Target: DUF2325 domain-containing protein from Bacillaceae.

Target sequence: MKTVLIVGGRRNKSFEKKGHEKQFRIMHHPAHVKQKKSKKYFESMIKQSDCIILYTDACSHQNMWDIRELSKSHQKPIVYPKGTGTSQALQLAREALEKKQIC

Starting nanobody, numbered sequentially along the chain: QVQLVESGGGLVQPGGSLRLSCAASRSIENLYFVGWYRQAPGKERESVASHVSGHPPKYADSVKGRFTISRDNAKNTVYLQMNSLKPEDTAVYYCTTDGLFSVRESWGQGTQVTVSS

Co-folded model of the target and the binder:
């Protein structure tokens, strides 16, 4: 079972429901972390996840860059949903995980 | 995988201006995240500016009001306009981009900006 970390936005029962339908475990973080400590707080969750969904509007400049850097340094796919729809976001996560396995 | 080539750096006096360019190997219309970071010798990398499609640009506090990120889709190029340059802005500048999906970064050699009397 793959774990998907949602960063930003509000915790959403639809993510958990539709994540279960796709055989995902869902983790969520609201992305409000003090700048000096942001890498420390995010790294543990990113390491526990298989894919990151990032809602950039919900992030400060520094938190967005830190999450992006950590995801890439740990070779975790990061995806950027166009809208707020949970099905679209989870479909992007599934596609990112499939493409990583092929590569 | 997008290939990126940075250019436009140089030596400039304090208070001067430079425009950095980042030529992308693929159309930037489909890239959701574009950004610039910099690294000075002996220092950690510093995020400078970013633009996510459909949203306002974001900037580090140290460059707000002086730097402007932009895109030109016709030229397939990302820009960083740097005004009121200070010695603290001296660094190698790199651009970076992500599509809807990204795992790895690739970047070029960067472009050197030196602000000195």
């Amino acid at each position: 079972m793959k774990t998907v970390l949602i960063v930003g936005g509000r915790r959403n029962k639809s993510f958990e429901k539709k994540g279960h339908e796709k055989q995902f475990r869902i983790m969520h973080h609201p992305a409000h972390v003090k700048q000096k400590k942001s890498k420390k707080y995010f790294e543990s969750m990113i390491k526990q996840s298989d894919c990151i969904i990032l809602y950039t509007d919900a992030c400060s400049h520094q938190n967005m860059w830190d999450i992006r850097e950590l995801s890439k340094s740990h070779q975790k796919p990061i995806v950027y949903p166009k809208g707020t729809g949970t099905s679209q976001a989870l479909q992007l996560a599934r596609e990112a995980l499939e493409k990583k396995q092929i590569c | 995988q997008v290939q990126l080539v940075e250019s436009g750096g140089g030596l400039v006096q304090p208070g001067g201006s430079l425009r950095l360019s980042c030529a992308a190997s693929r159309s930037i219309e489909n890239l959701y995240f574009v950004g610039w970071y910099r690294q000075a010798p002996g220092k950690e990398r510093e995020s400078v500016a970013s633009h996510v499609s459909g949203h306002p640009p974001k900037y580090a506090d140290s460059v707000k009001g002086r730097f402007t990120i932009s895109r030109d889709n016709a030229k397939n190029t990302v820009y960083l306009q740097m005004n009121s340059l200070k010695p603290e802005d001296t660094a190698v500048y790199y651009c970076t981009t992500d599509g809807l999906f990204s795992v790895r970064e690739s970047w070029g050699q960067g472009t050197q900006v030196t602000v000195s009397s």

All structures and binding effects described here come from computation, and none is an experimental measurement.

## Round 1: F33M and H55N

Swapping F33M in CDR1 and H55N in CDR2 gives a predicted loss against the starting design, which remains the running best. Methionine keeps the phenylalanine's packing on target M64 and W65 but trades R68 for Y80. Asparagine still hydrogen-bonds to target D57, without the packing that histidine supplies. Both swaps remove a flat ring from the interface, and either could be responsible.

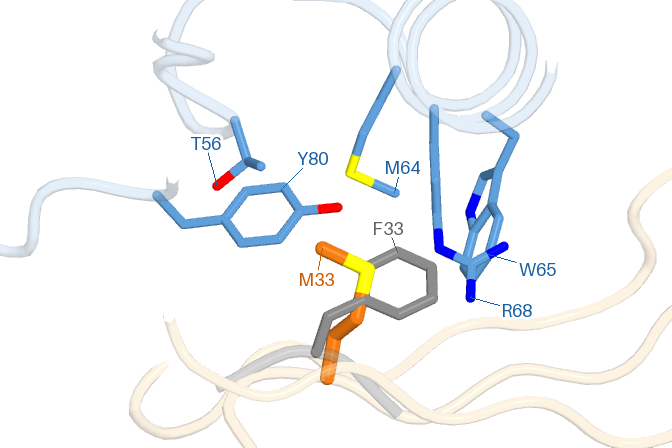
F33M with target T56, M64, W65, R68 and Y80, showing the old side chain in gray, the new one in orange and target residues in blue. Dashes in these pictures mark polar contacts in a single prediction; the text counts only contacts that most of the models share.

## Round 2: G35F, D98Q and V103R

With G35F in CDR1 and D98Q and V103R in CDR3, predicted affinity decreases. The new phenylalanine reaches target H61, M64, W65 and R68, but binder F33 and S50 lose their packing on that tryptophan. Neutral glutamine hydrogen-bonds to target R68 and Y80 but gives up the aspartate's salt bridges to R68 and K72. Arginine finds no stable partner where valine rested on target Q75 and P77. These costs cannot be separated here.

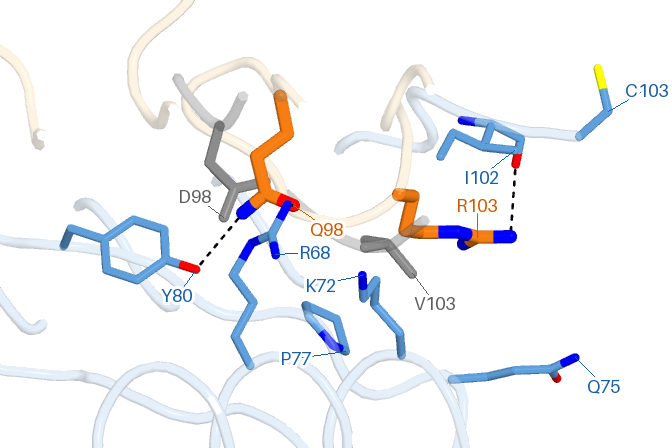
D98Q and V103R with target R68, K72, Q75, P77 and Y80.

## Round 3: G35P

On its own, G35P in CDR1 produces a large predicted loss. Glycine only grazes target W65, whereas proline lies against both W65 and R68. As in round 2, binder F33 and S50 come off the target tryptophan, suggesting that a side chain here disturbs its neighbors' fit. Proline also removes a backbone NH and may distort the nanobody's strand.

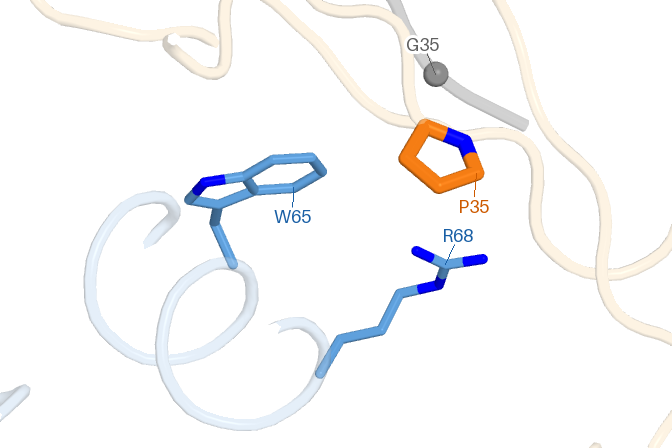
G35P beside target W65 and R68.

## Round 4: T96Y and D98V

The CDR3 pair T96Y and D98V is predicted to destabilize the complex severely. In the running best, the threonine contacts target W65 and hydrogen-bonds to R68, while the aspartate pairs with target R68 and K72. The variant cannot be placed reliably, so its contacts are unknown. Adding bulk and removing charge beside these basic residues may be too much at once.

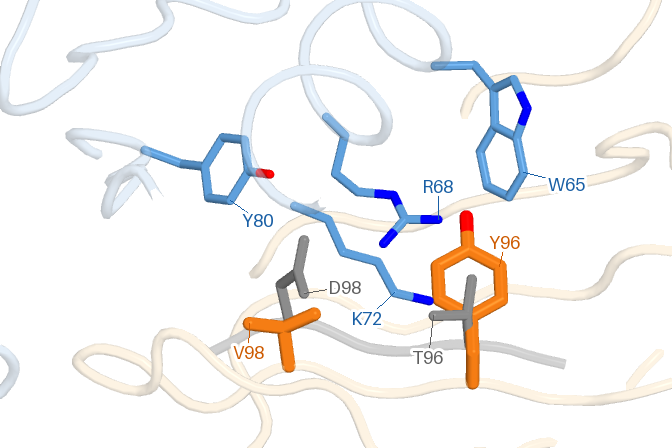
T96Y and D98V with target W65, R68, K72 and Y80.

## Round 5: T96V

T96V in CDR3 leaves predicted affinity about the same and is not kept. Valine has nearly the shape of threonine and still rests on target W65, but it has no hydroxyl to bond with R68. Elsewhere, binder H55 shifts its hydrogen bond from target D57 to the Y80 backbone, and binder D98 loses its bond to that tyrosine. The hydroxyl at position 96 appears dispensable.

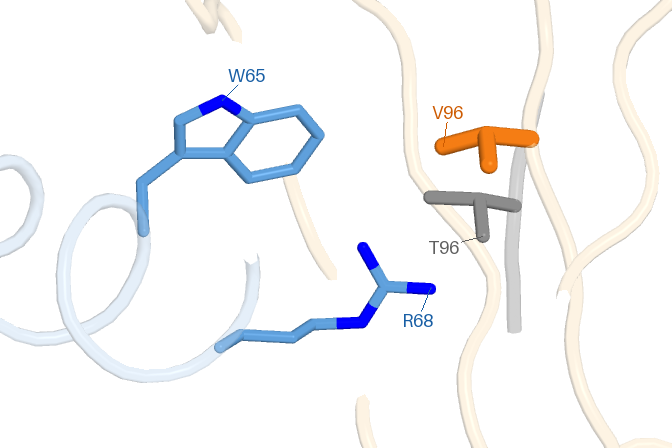
T96V next to target W65 and R68.

## Round 6: Y32Q and S50F

Combining Y32Q in CDR1 with S50F in CDR2 brings no clear predicted change, and neither is carried forward. Glutamine, unlike the tyrosine it replaces, bonds to the backbone of target I78 and touches Y80. Phenylalanine exchanges the serine's contact with target W65 for H61 and M64, while binder K58 loses its packing on target H61. The new contacts may simply offset the old.

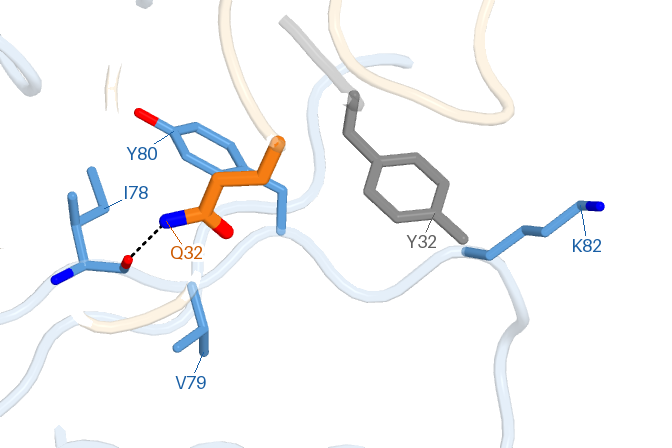
Y32Q with target I78, V79, Y80 and K82.

## Round 7: V52I, H55Q and L100G

A predicted loss follows from V52I and H55Q in CDR2 together with L100G in CDR3. Isoleucine keeps target T56 and adds Y80, and glutamine bonds to target T56 in place of D57. Glycine loses the leucine's packing on target K82 and its backbone pairing with Y80. A more flexible CDR3 could explain the result, as could removal of the histidine.

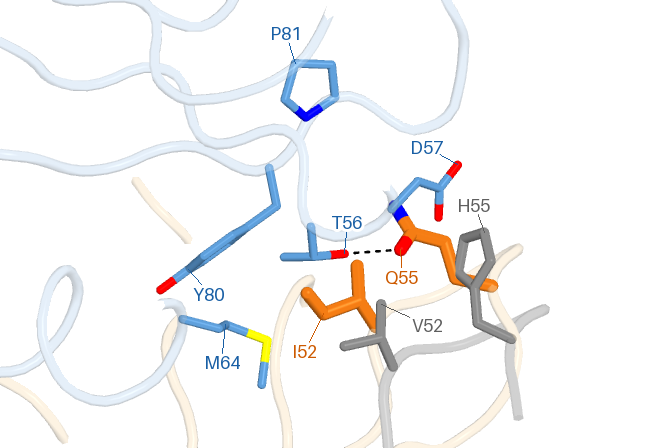
V52I and H55Q among target T56, D57, M64, Y80 and P81.

## Round 8: Y59H and D98S

Predicted affinity holds roughly level with Y59H in CDR2 and D98S in CDR3, so the running best stands. Either side chain at position 59 only brushes target H61. Serine replaces the aspartate's salt bridges with a hydrogen bond to target R68, while binder H55 gains contacts with target Y80 and K82. The charge at position 98 thus seems replaceable, at least by a small polar residue in this setting.

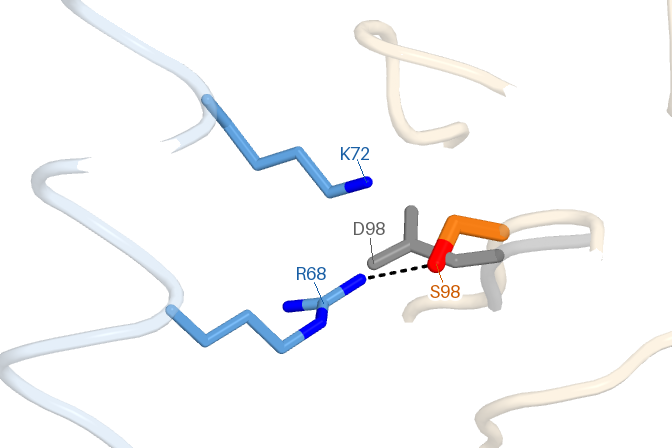
D98S with target R68 and K72, the old binder overlaid on the new pose.

## Round 9: S102V

The single CDR3 swap S102V is predicted to destabilize the complex. Serine hydrogen-bonds to target K72 and pairs backbone to backbone with I78. Valine makes neither bond and settles on target P77, which binder V103 no longer covers. A branched, nonpolar side chain probably shifts this stretch of the loop out of alignment.

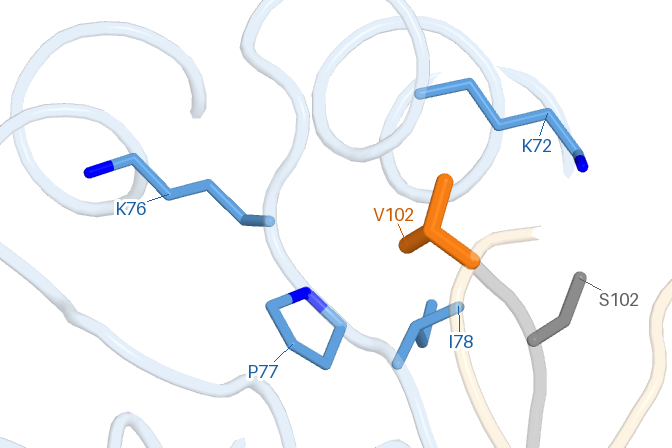
S102V with target K72, K76, P77 and I78.

## Round 10: H55V

When H55V is made alone in CDR2, predicted affinity decreases. Valine still touches target D57 but cannot reproduce the histidine's hydrogen bond, and binder V103 loses contact with target Q75. The missing bond may be only part of the reason, since asparagine and glutamine both form hydrogen bonds here and also appear in losing variants, albeit alongside other swaps.

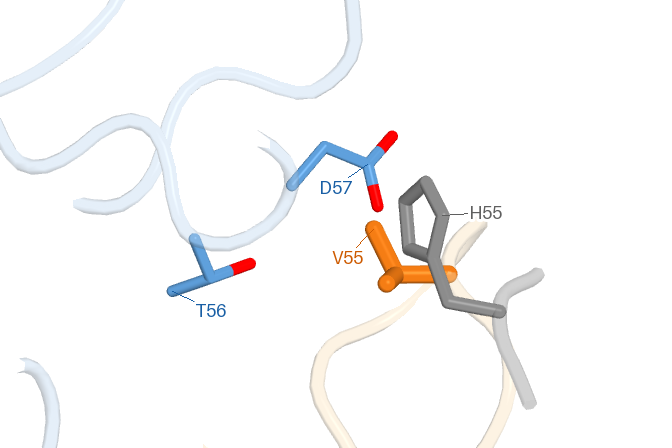
H55V beside target T56 and D57.

## Round 11: S102E, V103D and R104K

Three adjacent CDR3 swaps, S102E, V103D and R104K, add up to a predicted loss. Glutamate reaches target K72 through a backbone hydrogen bond but lacks the serine's pairing with I78. Aspartate gives up the valine's packing on target Q75 and P77, and position 104 stays at the fringe. Neither acid forms a salt bridge with target K72, so nearby opposite charge seems a poor substitute for close fit.

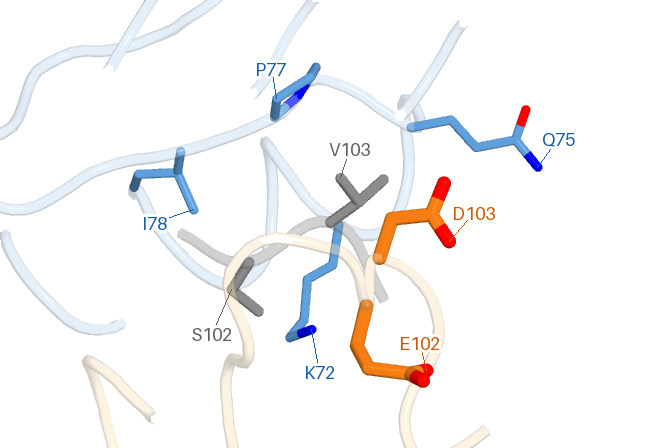
S102E and V103D with target K72, Q75, P77 and I78.

## Round 12: D98Y and L100W

With D98Y and L100W in CDR3, predicted affinity decreases sharply. The original aspartate engages target R68, K72 and Y80, and the leucine lies along target Y80 and K82. No dependable arrangement of the complex emerges for the variant. Two large aromatics may crowd the loop, but there are no new contacts to confirm this.

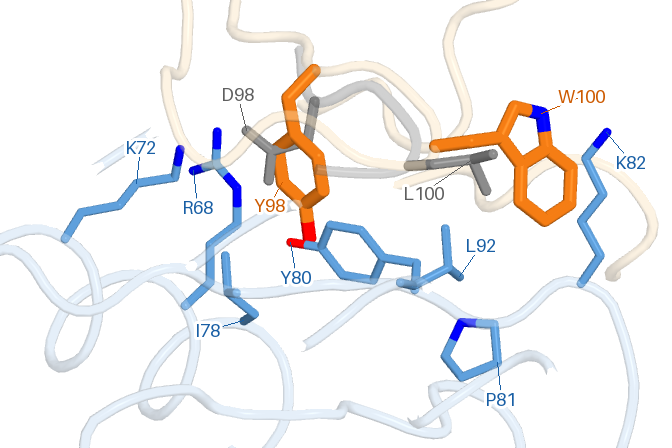
D98Y and L100W overlaid on the earlier design's pose, with target residues including R68, K72, Y80 and K82.

## Round 13: V52I and E105D

V52I in CDR2 and E105D in CDR3 deliver a predicted gain, and both enter the running best. Isoleucine packs against target Y80, where valine met T56. Aspartate preserves the glutamate's salt bridge to target R68 on a shorter side chain, though it no longer touches K72.

The surroundings adjust too. Binder S47, S50 and H55 gain hydrogen bonds to target Q62, H61 and the Y80 backbone, respectively, while some contacts with target D57, C59 and M64 disappear. The benefit may lie in this reseating. V52I also appears in round 7, and neither swap is tested alone.

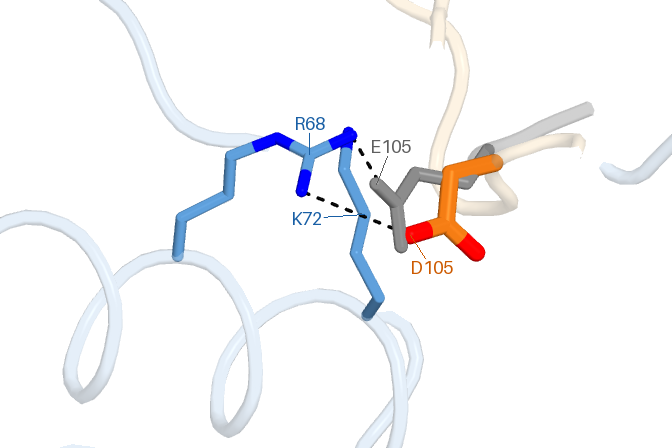
E105D with target R68 and K72.

## Round 14: G99L

Adding G99L in CDR3 is predicted to stabilize the complex, and the swap is kept. Glycine has no lasting contact, and leucine only skims target Q101, so direct packing explains little. However, binder Y32 now reaches target V79, and binder F101 reaches target L92. Replacing a flexible glycine may steady the loop in a shape that serves its neighbors.

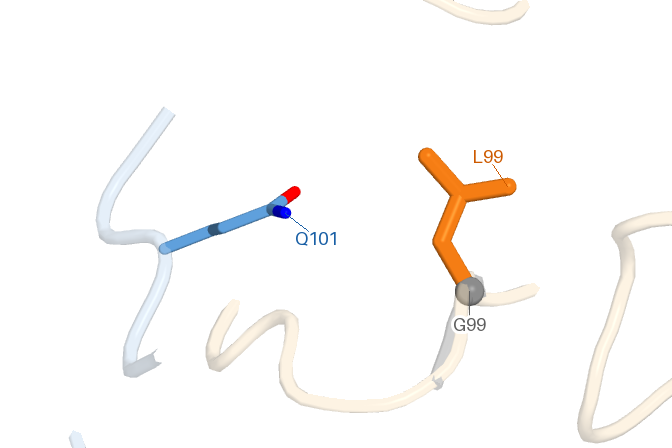
G99L near target Q101.

## Round 15: K58I

K58I in CDR2 is predicted to be about neutral, leaving the running best unchanged. Lysine at this stage forms a salt bridge with target D57 and lies against T56 and M64. Isoleucine instead meets the rings of target H61 and W65. Binder Y37, S50 and Y59 gain hydrogen bonds as other contacts drop away, suggesting an even trade.

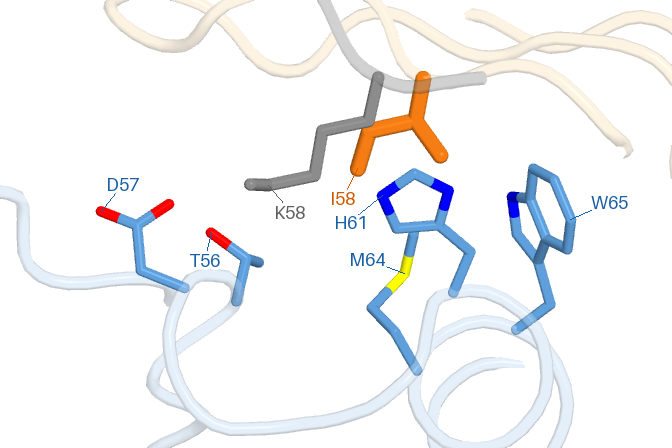
K58I with target T56, D57, H61, M64 and W65.

## Round 16: F101I

The CDR3 swap F101I causes a large predicted loss. Phenylalanine spans target L92, E95, A96 and K99 along a helix and makes a backbone bond with target Q101. Isoleucine keeps the first three and adds target V79, but loses K99 and the bond. Binder Y32 and F33 also lose contacts with target Y80. Hydrophobicity alone appears insufficient, and the ring's breadth probably matters.

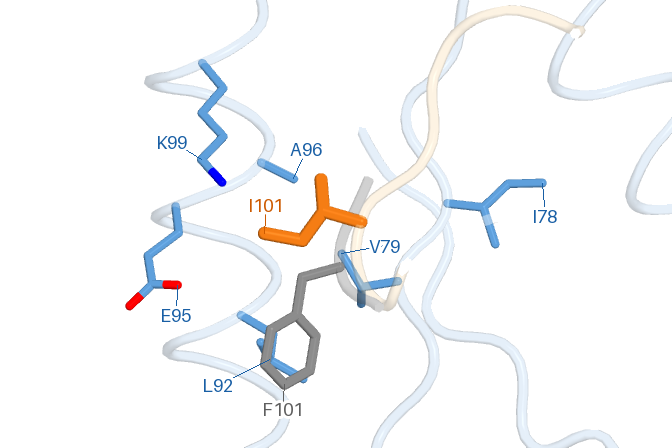
F101I with target I78, V79, L92, E95, A96 and K99, the old binder overlaid on the new pose.

## Round 17: I28V, N30R and K58I

With I28V and N30R in CDR1 and K58I in CDR2, predicted affinity increases, and all three join the running best. Isoleucine 58 gives up the salt bridge to target D57 and covers H61, M64 and W65. Binder S47 and S50 gain hydrogen bonds to target W65, and binder Y37 moves from that ring to bond with target E69.

Positions 28 and 30 make no sustained contact before or after. Because K58I alone is neutral, one or both CDR1 swaps presumably contribute indirectly, but the contacts do not show how.

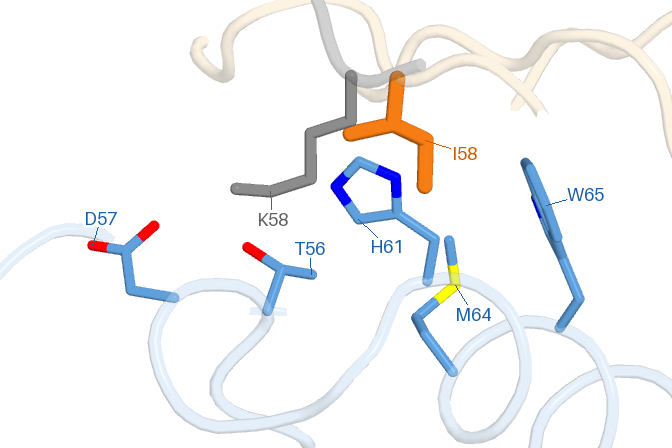
K58I among target T56, D57, H61, M64 and W65.

## Round 18: H55Y

H55Y in CDR2 results in a predicted loss and is not kept. Tyrosine retains the histidine's packing on target Y80 and K82 and its bond to the Y80 backbone, and adds bonds to the backbone of P81 and K82. These contacts do not explain the outcome, which shows that extra hydrogen bonds need not raise predicted affinity.

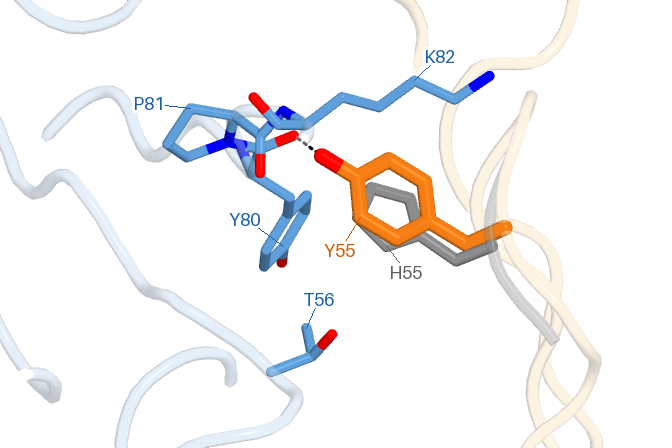
H55Y with target T56, Y80, P81 and K82.

## The final design

The best design overall comes from round 17 and carries I28V, N30R, V52I, K58I, G99L and E105D. It shows a large predicted gain over the start, and its interface is modelled with confidence.

Final sequence: QVQLVESGGGLVQPGGSLRLSCAASRSVERLYFVGWYRQAPGKERESVASHISGHPPIYADSVKGRFTISRDNAKNTVYLQMNSLKPEDTAVYYCTTDLLFSVRDSWGQGTQVTVSS

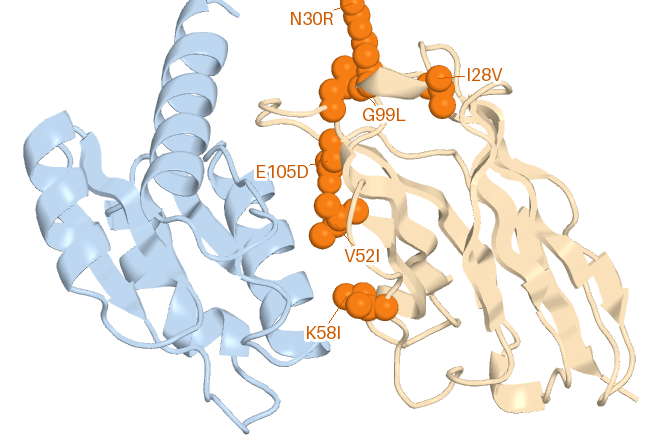
The whole final complex, with the target in pale blue, the binder in pale orange and side chains that differ from the start as orange spheres.

## What the predictions favor

In CDR3, the predictions favor an aromatic ring at binder position 101, lying across target V79, L92, E95, A96 and K99. Nearby, they prefer serine to valine at 102 and leucine to glycine at 99. Binder V103 covers target Q75, K76, P77 and K100, and charged replacements appear only in losing combinations, as do glycine and tryptophan in place of binder L100.

Target R68 and K72 are met by short acidic side chains, binder D98 and D105. Serine is tolerated at 98, whereas combinations containing glutamine, valine or tyrosine there lose predicted affinity.

Around target H61, M64 and W65, the favored design combines nonpolar packing from binder I58 with hydrogen bonds from binder S47, S50 and the Y59 backbone. Target Y80 is held by binder Y32, I52 and H55, and no variant that replaces this histidine matches its parent.

The predictions argue against proline at binder position 35, a smaller aliphatic residue at 101, and paired swaps that put bulky or nonpolar residues at 98 and at 96 or 100. They favor modest changes that keep the main CDR3 contacts in place.